The starting design is a 116-residue nanobody that sits across loops and helices of its target, a phosphotyrosine protein phosphatase I domain-containing protein from Clostridia. All structures and effects described here are computed, not measured, and real binding may differ.

Target sequence: MKKILFVCTGNTCRSPMAEVLFNKMLKERNITDISASSAGIAAYTGSPASDNAMAAVKELGADLSQHKARLVTRRLIEESDEIYCMSDSHAKALIGLFPEAEDKIRVLGGGIEDPFGGDINVYRACRDQILAALNDIIKR

Starting design: QLQLVESGGGLVQAGGSLRLSCTASGSVINEGWFRQGPGKEREFVAYIFLGGGITYYADSVKGRFTISRDNAKNTLYLQMNSLKSEDTAVYYCAALESVDTDDYVWGKGTRVTVSS

Computed backbone of the complex, before any changes:
Amino acid sequence: MKKILFVCTGNTCRSPMAEVLFNKMLKERNITDISASSAGIAAYTGSPASDNAMAAVKELGADLSQHKARLVTRRLIEESDEIYCMSDSHAKALIGLFPEAEDKIRVLGGGIEDPFGGDINVYRACRDQILAALNDIIKR
Amino acid sequence: QLQLVESGGGLVQAGGSLRLSCTASGSVINEGWFRQGPGKEREFVAYIFLGGGITYYADSVKGRFTISRDNAKNTLYLQMNSLKSEDTAVYYCAALESVDTDDYVWGKGTRVTVSS
Repeated sequence: MKKILFVCTGNTCRSPMAEVLFNKMLKERNITDISASSAGIAAYTGSPASDNAMAAVKELGADLSQHKARLVTRRLIEESDEIYCMSDSHAKALIGLFPEAEDKIRVLGGGIEDPFGGDINVYRACRDQILAALNDIIKR
Repeated sequence: QLQLVESGGGLVQAGGSLRLSCTASGSVINEGWFRQGPGKEREFVAYIFLGGGITYYADSVKGRFTISRDNAKNTLYLQMNSLKSEDTAVYYCAALESVDTDDYVWGKGTRVTVSS
């Protein structure tokens, strides 16, 4: 089982959307040897996904209603085969914490714009940016 | 057991400044500030990664707040400038003792009230 981890700040917007959309893409393609999860570098543990993130992915048939934010830990980093951060600054922070994991830390699609403070249209654009980047990952 | 003690909260007029302090009783690897406004959930404010010297800020405070640390005093600071009424909250210091845990140690919080 190849394990992919998506990382953002709070684990309530970008990284939960990436997780649920990627797992949906894997299921649709009958890929059973890869799974995805997500975490935040400064998450408040247990927080739900944002309403706009839930709404944006629900339009594509994905469900974030049971998402609970969680903090990145050493165990989670060690058990992950590939780690995709939403920005260069997230990757830099993560490499600072876990320098031994540098080789498996990457930036998703060159960076995903933060939808924070935006309406549903901003979240839809973020979701679509994520989807494009996820399609590139899954082709490998 | 690790303890975190915040100080520096108080009443301040909009546009004013405050500096919050958080002193840790033992070793920490990462520290930050969260806040909880009236009727709101606790939200991220600023974080510092001691191993990498990297700071990160919520967009709502970027450019107005500065996180820093005095390692000799084991004390975390939050310099808050250009305060707005929406910054009114209880501010909590949070720290990780190690990367093997998924839970912060929390301070009791310090109240900041920004009046118009």

Numbering is sequential along each chain, with no antibody scheme. Binder Phe44 and Tyr47 rest against target Ala42, binder Phe49 covers target Ile41, Ala93 and Leu97, and binder Val99 and Asp100 meet target Arg74. Each variant is compared with the parent sequence, the best binder so far.

The first variant has glutamate in place of Thr101, which grazes target Thr73. In silico, its affinity improves over the parent sequence, and the mutation is kept. Glu101 makes the same marginal contact, leaving the gain unexplained.

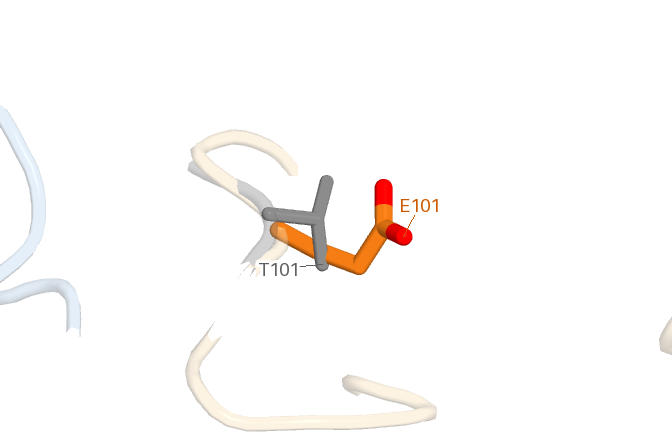
Glutamate (orange) replaces Thr101 (gray), with no target residue (blue in the close-ups) near enough to draw. The close-ups each come from a single predicted structure, whose polar contacts are dashed; the discussion ignores those that don't recur across predictions.

Next comes glutamate in place of Phe49, which lies against target Ala93 and Leu97. Predicted affinity turns out far lower, and Phe49 stays. No reliable binding pose emerges, probably because burying a carboxylate on this nonpolar patch is costly.

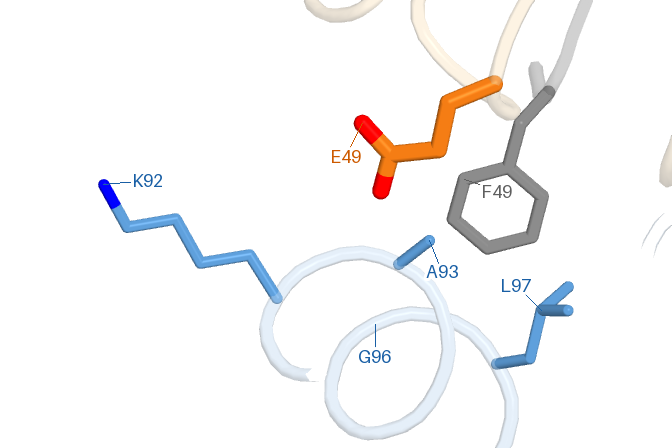
Glutamate in place of Phe49, with target Lys92, Ala93, Gly96 and Leu97.

Another variant puts glycine in place of Asn30, leucine in place of Phe49 and arginine in place of Gly51. Asn30 brushes target Leu97, Phe49 covers target Ala93 and Leu97, and Gly51 has no regular partner. The computed result is tighter binding, and all three mutations are carried forward. Gly30 makes no lasting contact, Leu49 meets target Ile41 and Ala93, and Arg51 lies against target Gly96, hydrogen-bonding to its backbone. That bond may help, although no mutation is tested alone.

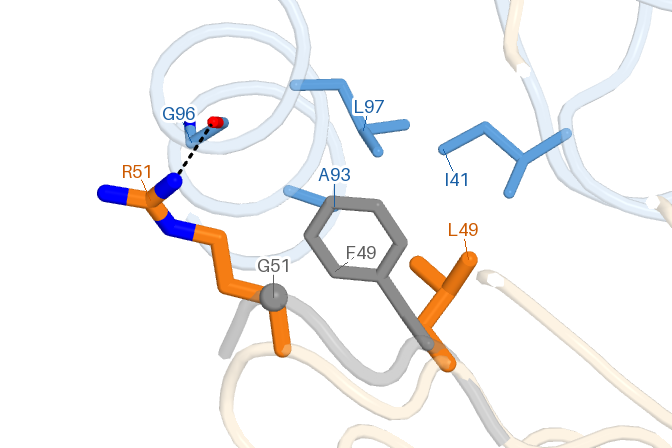
Leucine and arginine in place of Phe49 and Gly51, with target Ile41, Ala93, Gly96 and Leu97.

Valine is then placed at both Ile29, which skims target Leu97, and Leu50, which has no consistent contact. With these mutations, the binder is predicted to hold the target more firmly, and both are retained. Neither valine steadily touches the target, so the contacts offer no explanation.

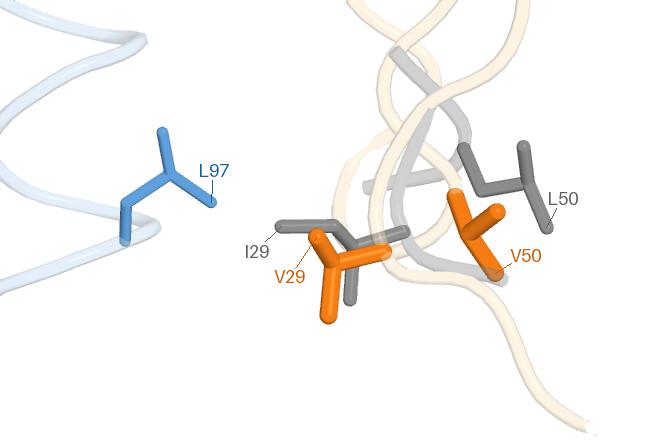
Valines in place of Ile29 and Leu50, with target Leu97.

The next variant has phenylalanine in place of both Tyr47 and Leu49, and serine in place of Tyr56. Tyr47 touches target Ala42, and Leu49 target Ala93 and Leu97. Tyr56 nestles among target Thr9, Ile41 and His90 and hydrogen-bonds to the backbone of target Ser89. Once these mutations are made, the binder is expected to grip more loosely than the parent sequence, which stands. Both phenylalanines preserve the packing, with Phe49 adding target Ile41, but Ser56 only grazes target Thr9, and binder Asp103 loses its hydrogen bond to target Thr45. Removing the Tyr56 ring is a plausible cause.

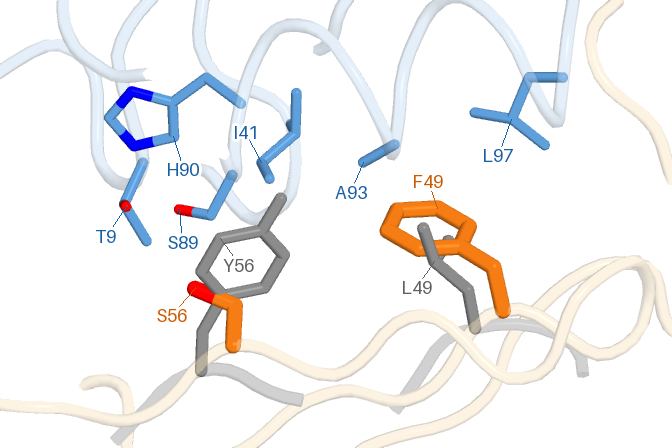
Phenylalanine and serine in place of Leu49 and Tyr56, with target Thr9, Ile41, Ser89, His90, Ala93 and Leu97.

Phenylalanine in place of Tyr47, beside target Ala42, is now paired with glycine in place of Asp103, which hydrogen-bonds to target Thr45. The modelled grip loosens sharply, and the pair is dropped. Phe47 keeps its contact, but Gly103 merely brushes target Leu71. Binder Tyr104 also loses target Ala43, and binder Val99 loses target Leu97. Glycine may unsettle this binder loop, though the missing Tyr47 hydroxyl could contribute.

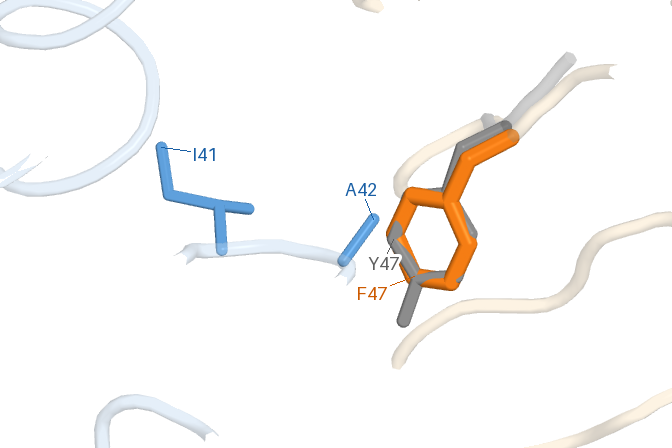
Phenylalanine in place of Tyr47, with target Ile41 and Ala42.

Arginine in place of Tyr47 is combined with glutamate in place of both Tyr56 and Asp103. The original residues engage target Ala42, the target surface around His90, and target Thr45, respectively. In silico, affinity declines steeply, and the parent sequence is retained. The binder cannot be placed with confidence, perhaps because two packed rings give way to charges that prefer water.

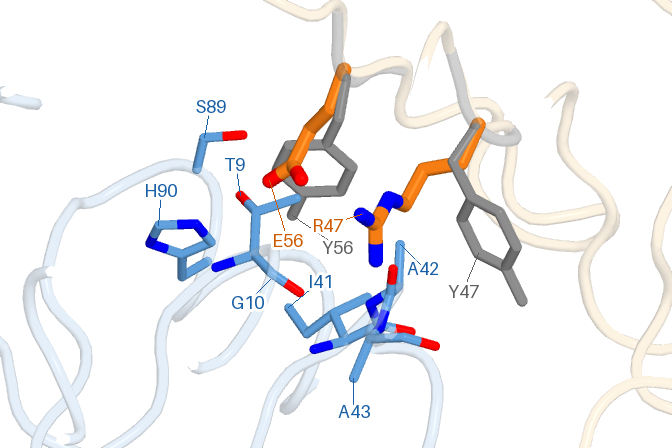
Arginine and glutamate in place of Tyr47 and Tyr56, overlaid on the parent's pose near target Thr9, Ile41, Ala42 and His90.

Glutamine is tried in place of Val99, which contacts target Arg74, Leu97 and Phe98 and shares a backbone hydrogen bond with that arginine. Predicted affinity turns out lower, so valine stays. Gln99 keeps the bond but no longer packs against the arginine, while binder Leu96 gains contact with target Leu71. A compact nonpolar side chain seems to suit this site better than a flexible amide.

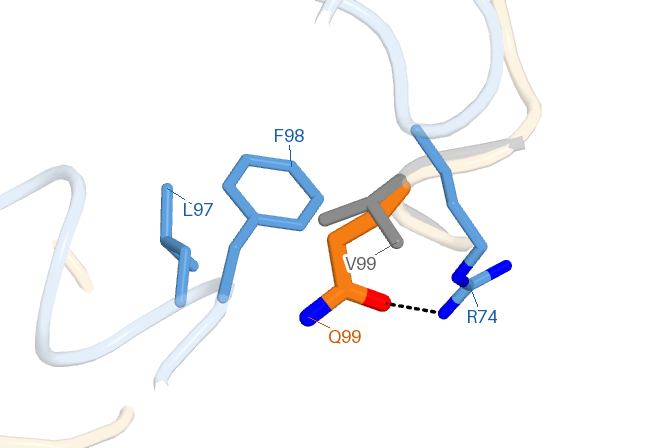
Glutamine in place of Val99, with target Arg74, Leu97 and Phe98.

A further variant has threonine in place of Tyr47, serine in place of Leu49 and isoleucine in place of Arg51. Tyr47 rests on target Ala42, Leu49 covers target Ala93 and Leu97, and Arg51 bonds to the backbone of target Gly96. Computation gives much weaker binding, and none is adopted. There is no dependable pose, possibly because nonpolar surface and a hydrogen-bond donor are removed together.

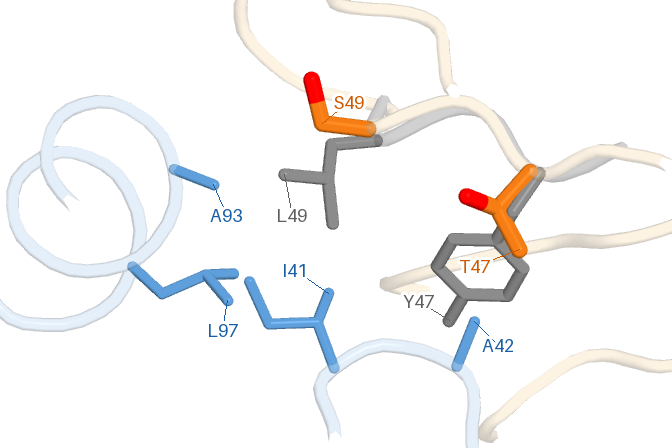
Threonine and serine in place of Tyr47 and Leu49, overlaid on the parent's pose near target Ile41, Ala42, Ala93 and Leu97.

Isoleucine in place of Leu49 comes next, with lysine in place of Asp100 and histidine in place of Asp102. Leu49 occupies its nonpolar patch, Asp100 forms a salt bridge with target Arg74, and Asp102 skims target Thr45, Leu71 and Thr73. With these mutations, the modelled binder holds the target far less firmly, and they are discarded. No clear pose is found, and repulsion between Lys100 and target Arg74 is one likely contributor.

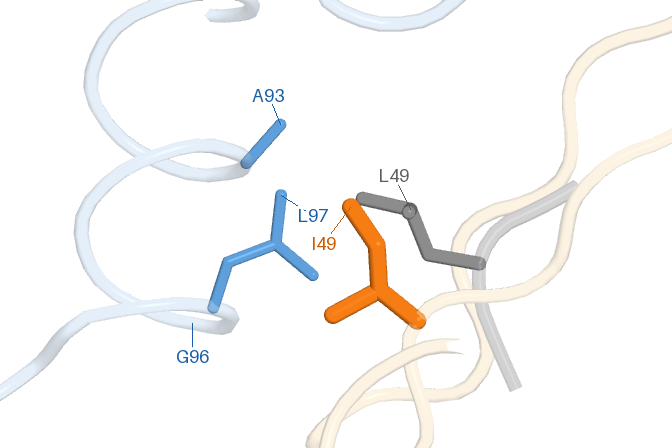
Isoleucine in place of Leu49, with target Ala93, Gly96 and Leu97.

Another combination puts threonine in place of Arg51, asparagine in place of Val99 and serine in place of Asp103. The original residues hydrogen-bond to target Gly96, Arg74 and Thr45, respectively, Val99 through its backbone. The binder is then expected to grip far more loosely, and the parent sequence stands. Its placement is uncertain, but the shorter Thr51 and Ser103 may miss their partners while Asn99 brings polarity to a nonpolar site.

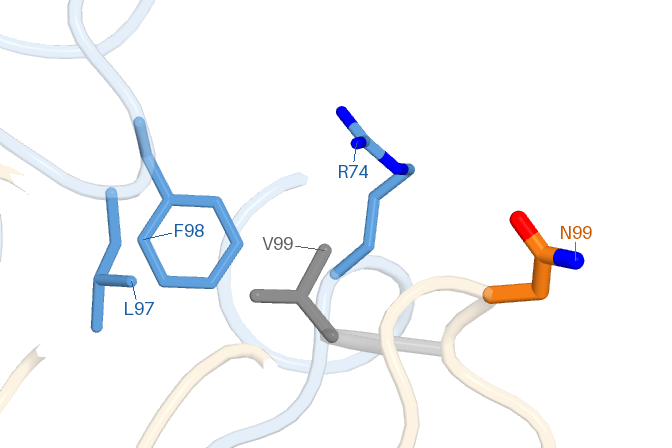
Asparagine in place of Val99, overlaid on the parent's pose near target Arg74, Leu97 and Phe98.

Methionine in place of Glu31 is tested with phenylalanine in place of both Leu49 and Tyr104. Glu31 has no stable contact, and Leu49 touches target Ala93 and Leu97. Tyr104 lies against target Ala43 and Leu71 and hydrogen-bonds to the backbone of target Ala42 and Ala43. The predicted grip tightens, making this the parent sequence. Met31 finds no steady partner, Phe49 adds target Ile41, and Phe104 rests on target Ala42 and Leu71. Binder Tyr56 gains hydrogen bonds to target Ser89 and the backbone of target His90. Together these changes may outweigh the lost Tyr104 bonds, but their shares cannot be separated.

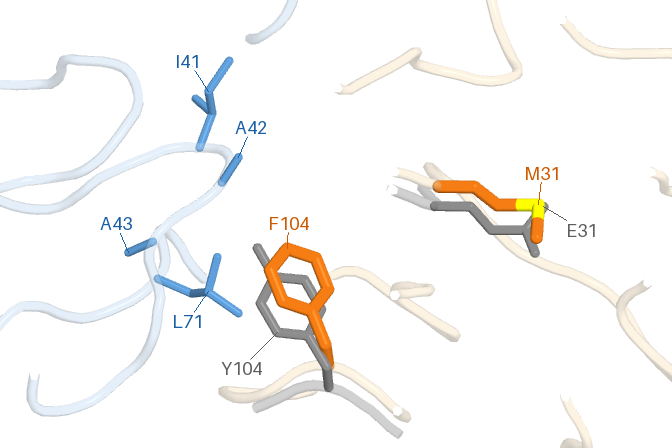
Methionine and phenylalanine in place of Glu31 and Tyr104, with target Ile41, Ala42, Ala43 and Leu71.

Leucine is then put in place of Phe104, which spans target Ala42 and Leu71. In silico, affinity declines, and phenylalanine is kept. Leu104 reaches only target Leu71, and binder Phe44 also loses target Ala42, suggesting that a broad ring supports packing across this site.

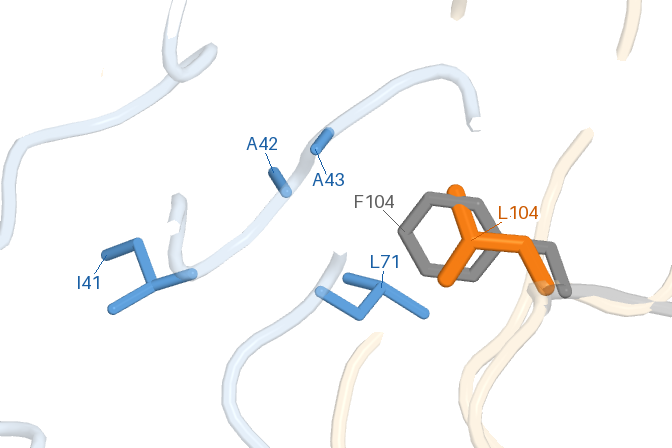
Leucine in place of Phe104, with target Ile41, Ala42, Ala43 and Leu71.

Threonine in place of Tyr47, which contacts target Ala42, accompanies tyrosine in place of Leu96, which grazes target Leu71. Computed affinity turns out lower, and neither is retained. Thr47 keeps its contact, Tyr96 meets target Leu71 and Val72 and bonds to the latter's backbone, and binder Val29 reaches target Leu97. Binder Tyr56, however, loses a hydrogen bond to target Ser89. Losing that bond and the Tyr47 ring may cost more than the new contacts provide.

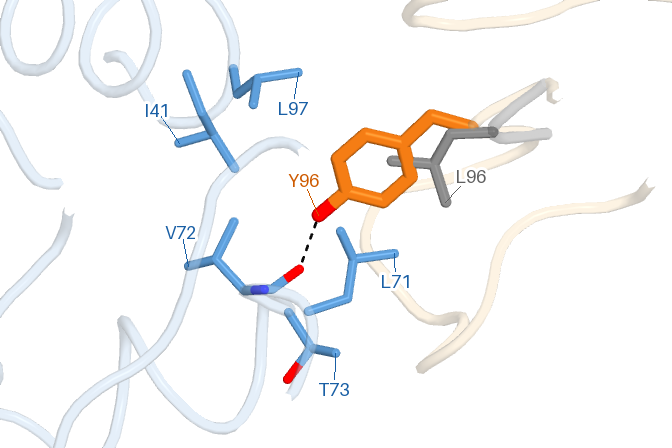
Tyrosine in place of Leu96, with target Ile41, Leu71, Val72, Thr73 and Leu97.

Isoleucine is introduced in place of Asp100, the salt-bridge partner of target Arg74. The computed result is far weaker binding, so aspartate stays. No trustworthy pose remains after this single mutation, suggesting that the charge pair anchors the interface.

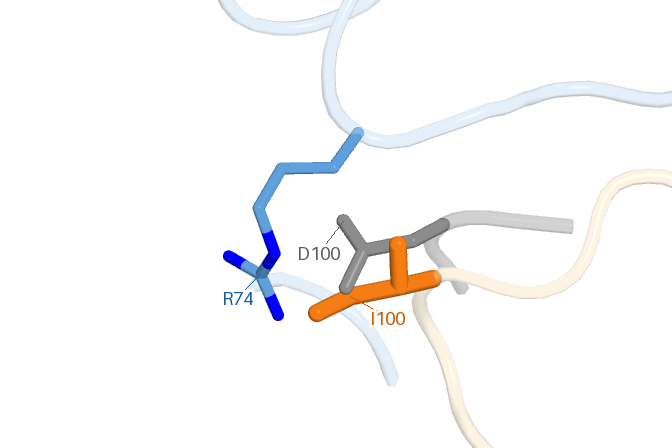
Isoleucine in place of Asp100, with target Arg74.

Histidine in place of Tyr47 is combined with phenylalanine in place of Leu96 and isoleucine in place of Phe104. Tyr47 touches target Ala42, Leu96 skims target Leu71, and Phe104 contacts both. With these mutations, the binder is predicted to hold the target much less firmly, and they are set aside. The pose is unresolved, perhaps because three changes of shape disrupt the fit to one surface.

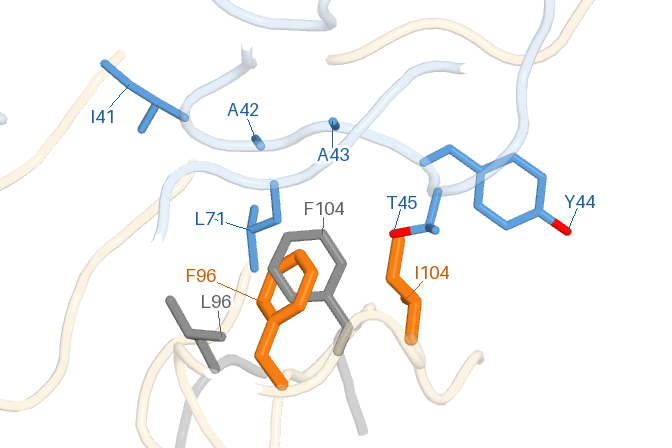
Phenylalanine and isoleucine in place of Leu96 and Phe104, with target Ile41 through Thr45 and Leu71.

The best design overall carries Val29, Gly30, Met31, Val50, Arg51, Glu101 and Phe104, with Phe49 restored. It has a confidently modelled interface and is predicted to bind far better than the starting design.

Final design: QLQLVESGGGLVQAGGSLRLSCTASGSVVGMGWFRQGPGKEREFVAYIFVRGGITYYADSVKGRFTISRDNAKNTLYLQMNSLKSEDTAVYYCAALESVDEDDFVWGKGTRVTVSS

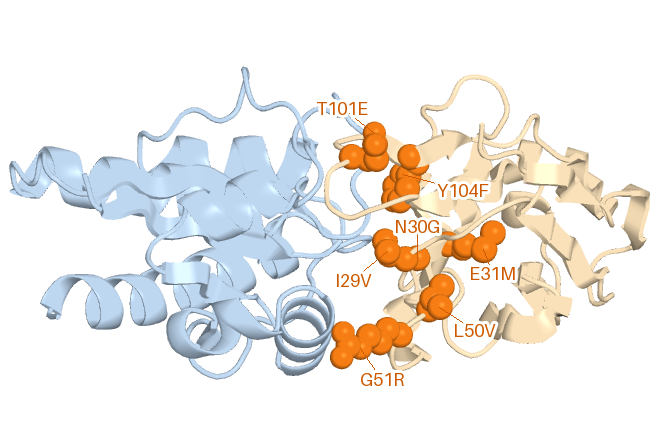
The final complex, with the target pale blue, the binder pale orange and side chains that differ from the start as orange spheres.

Against this target, the predictions favor nonpolar packing supported by polar anchors. Single mutations give the clearest evidence: binder position 100 prefers aspartate opposite target Arg74, position 99 a compact hydrophobe beside it, position 49 a hydrophobe such as phenylalanine or leucine on the target Ala93 patch, and position 104 an aromatic ring between target Ala42 and Leu71. Combined mutations suggest keeping binder Tyr47 on target Ala42, binder Tyr56 at target Ser89 and His90, and the hydrogen bonds from binder Arg51 and Asp103 to target Gly96 and Thr45. The predictions disfavor putting charged or small polar side chains at the packing sites, breaking the salt bridge, and giving up established aromatic contacts for new ones elsewhere.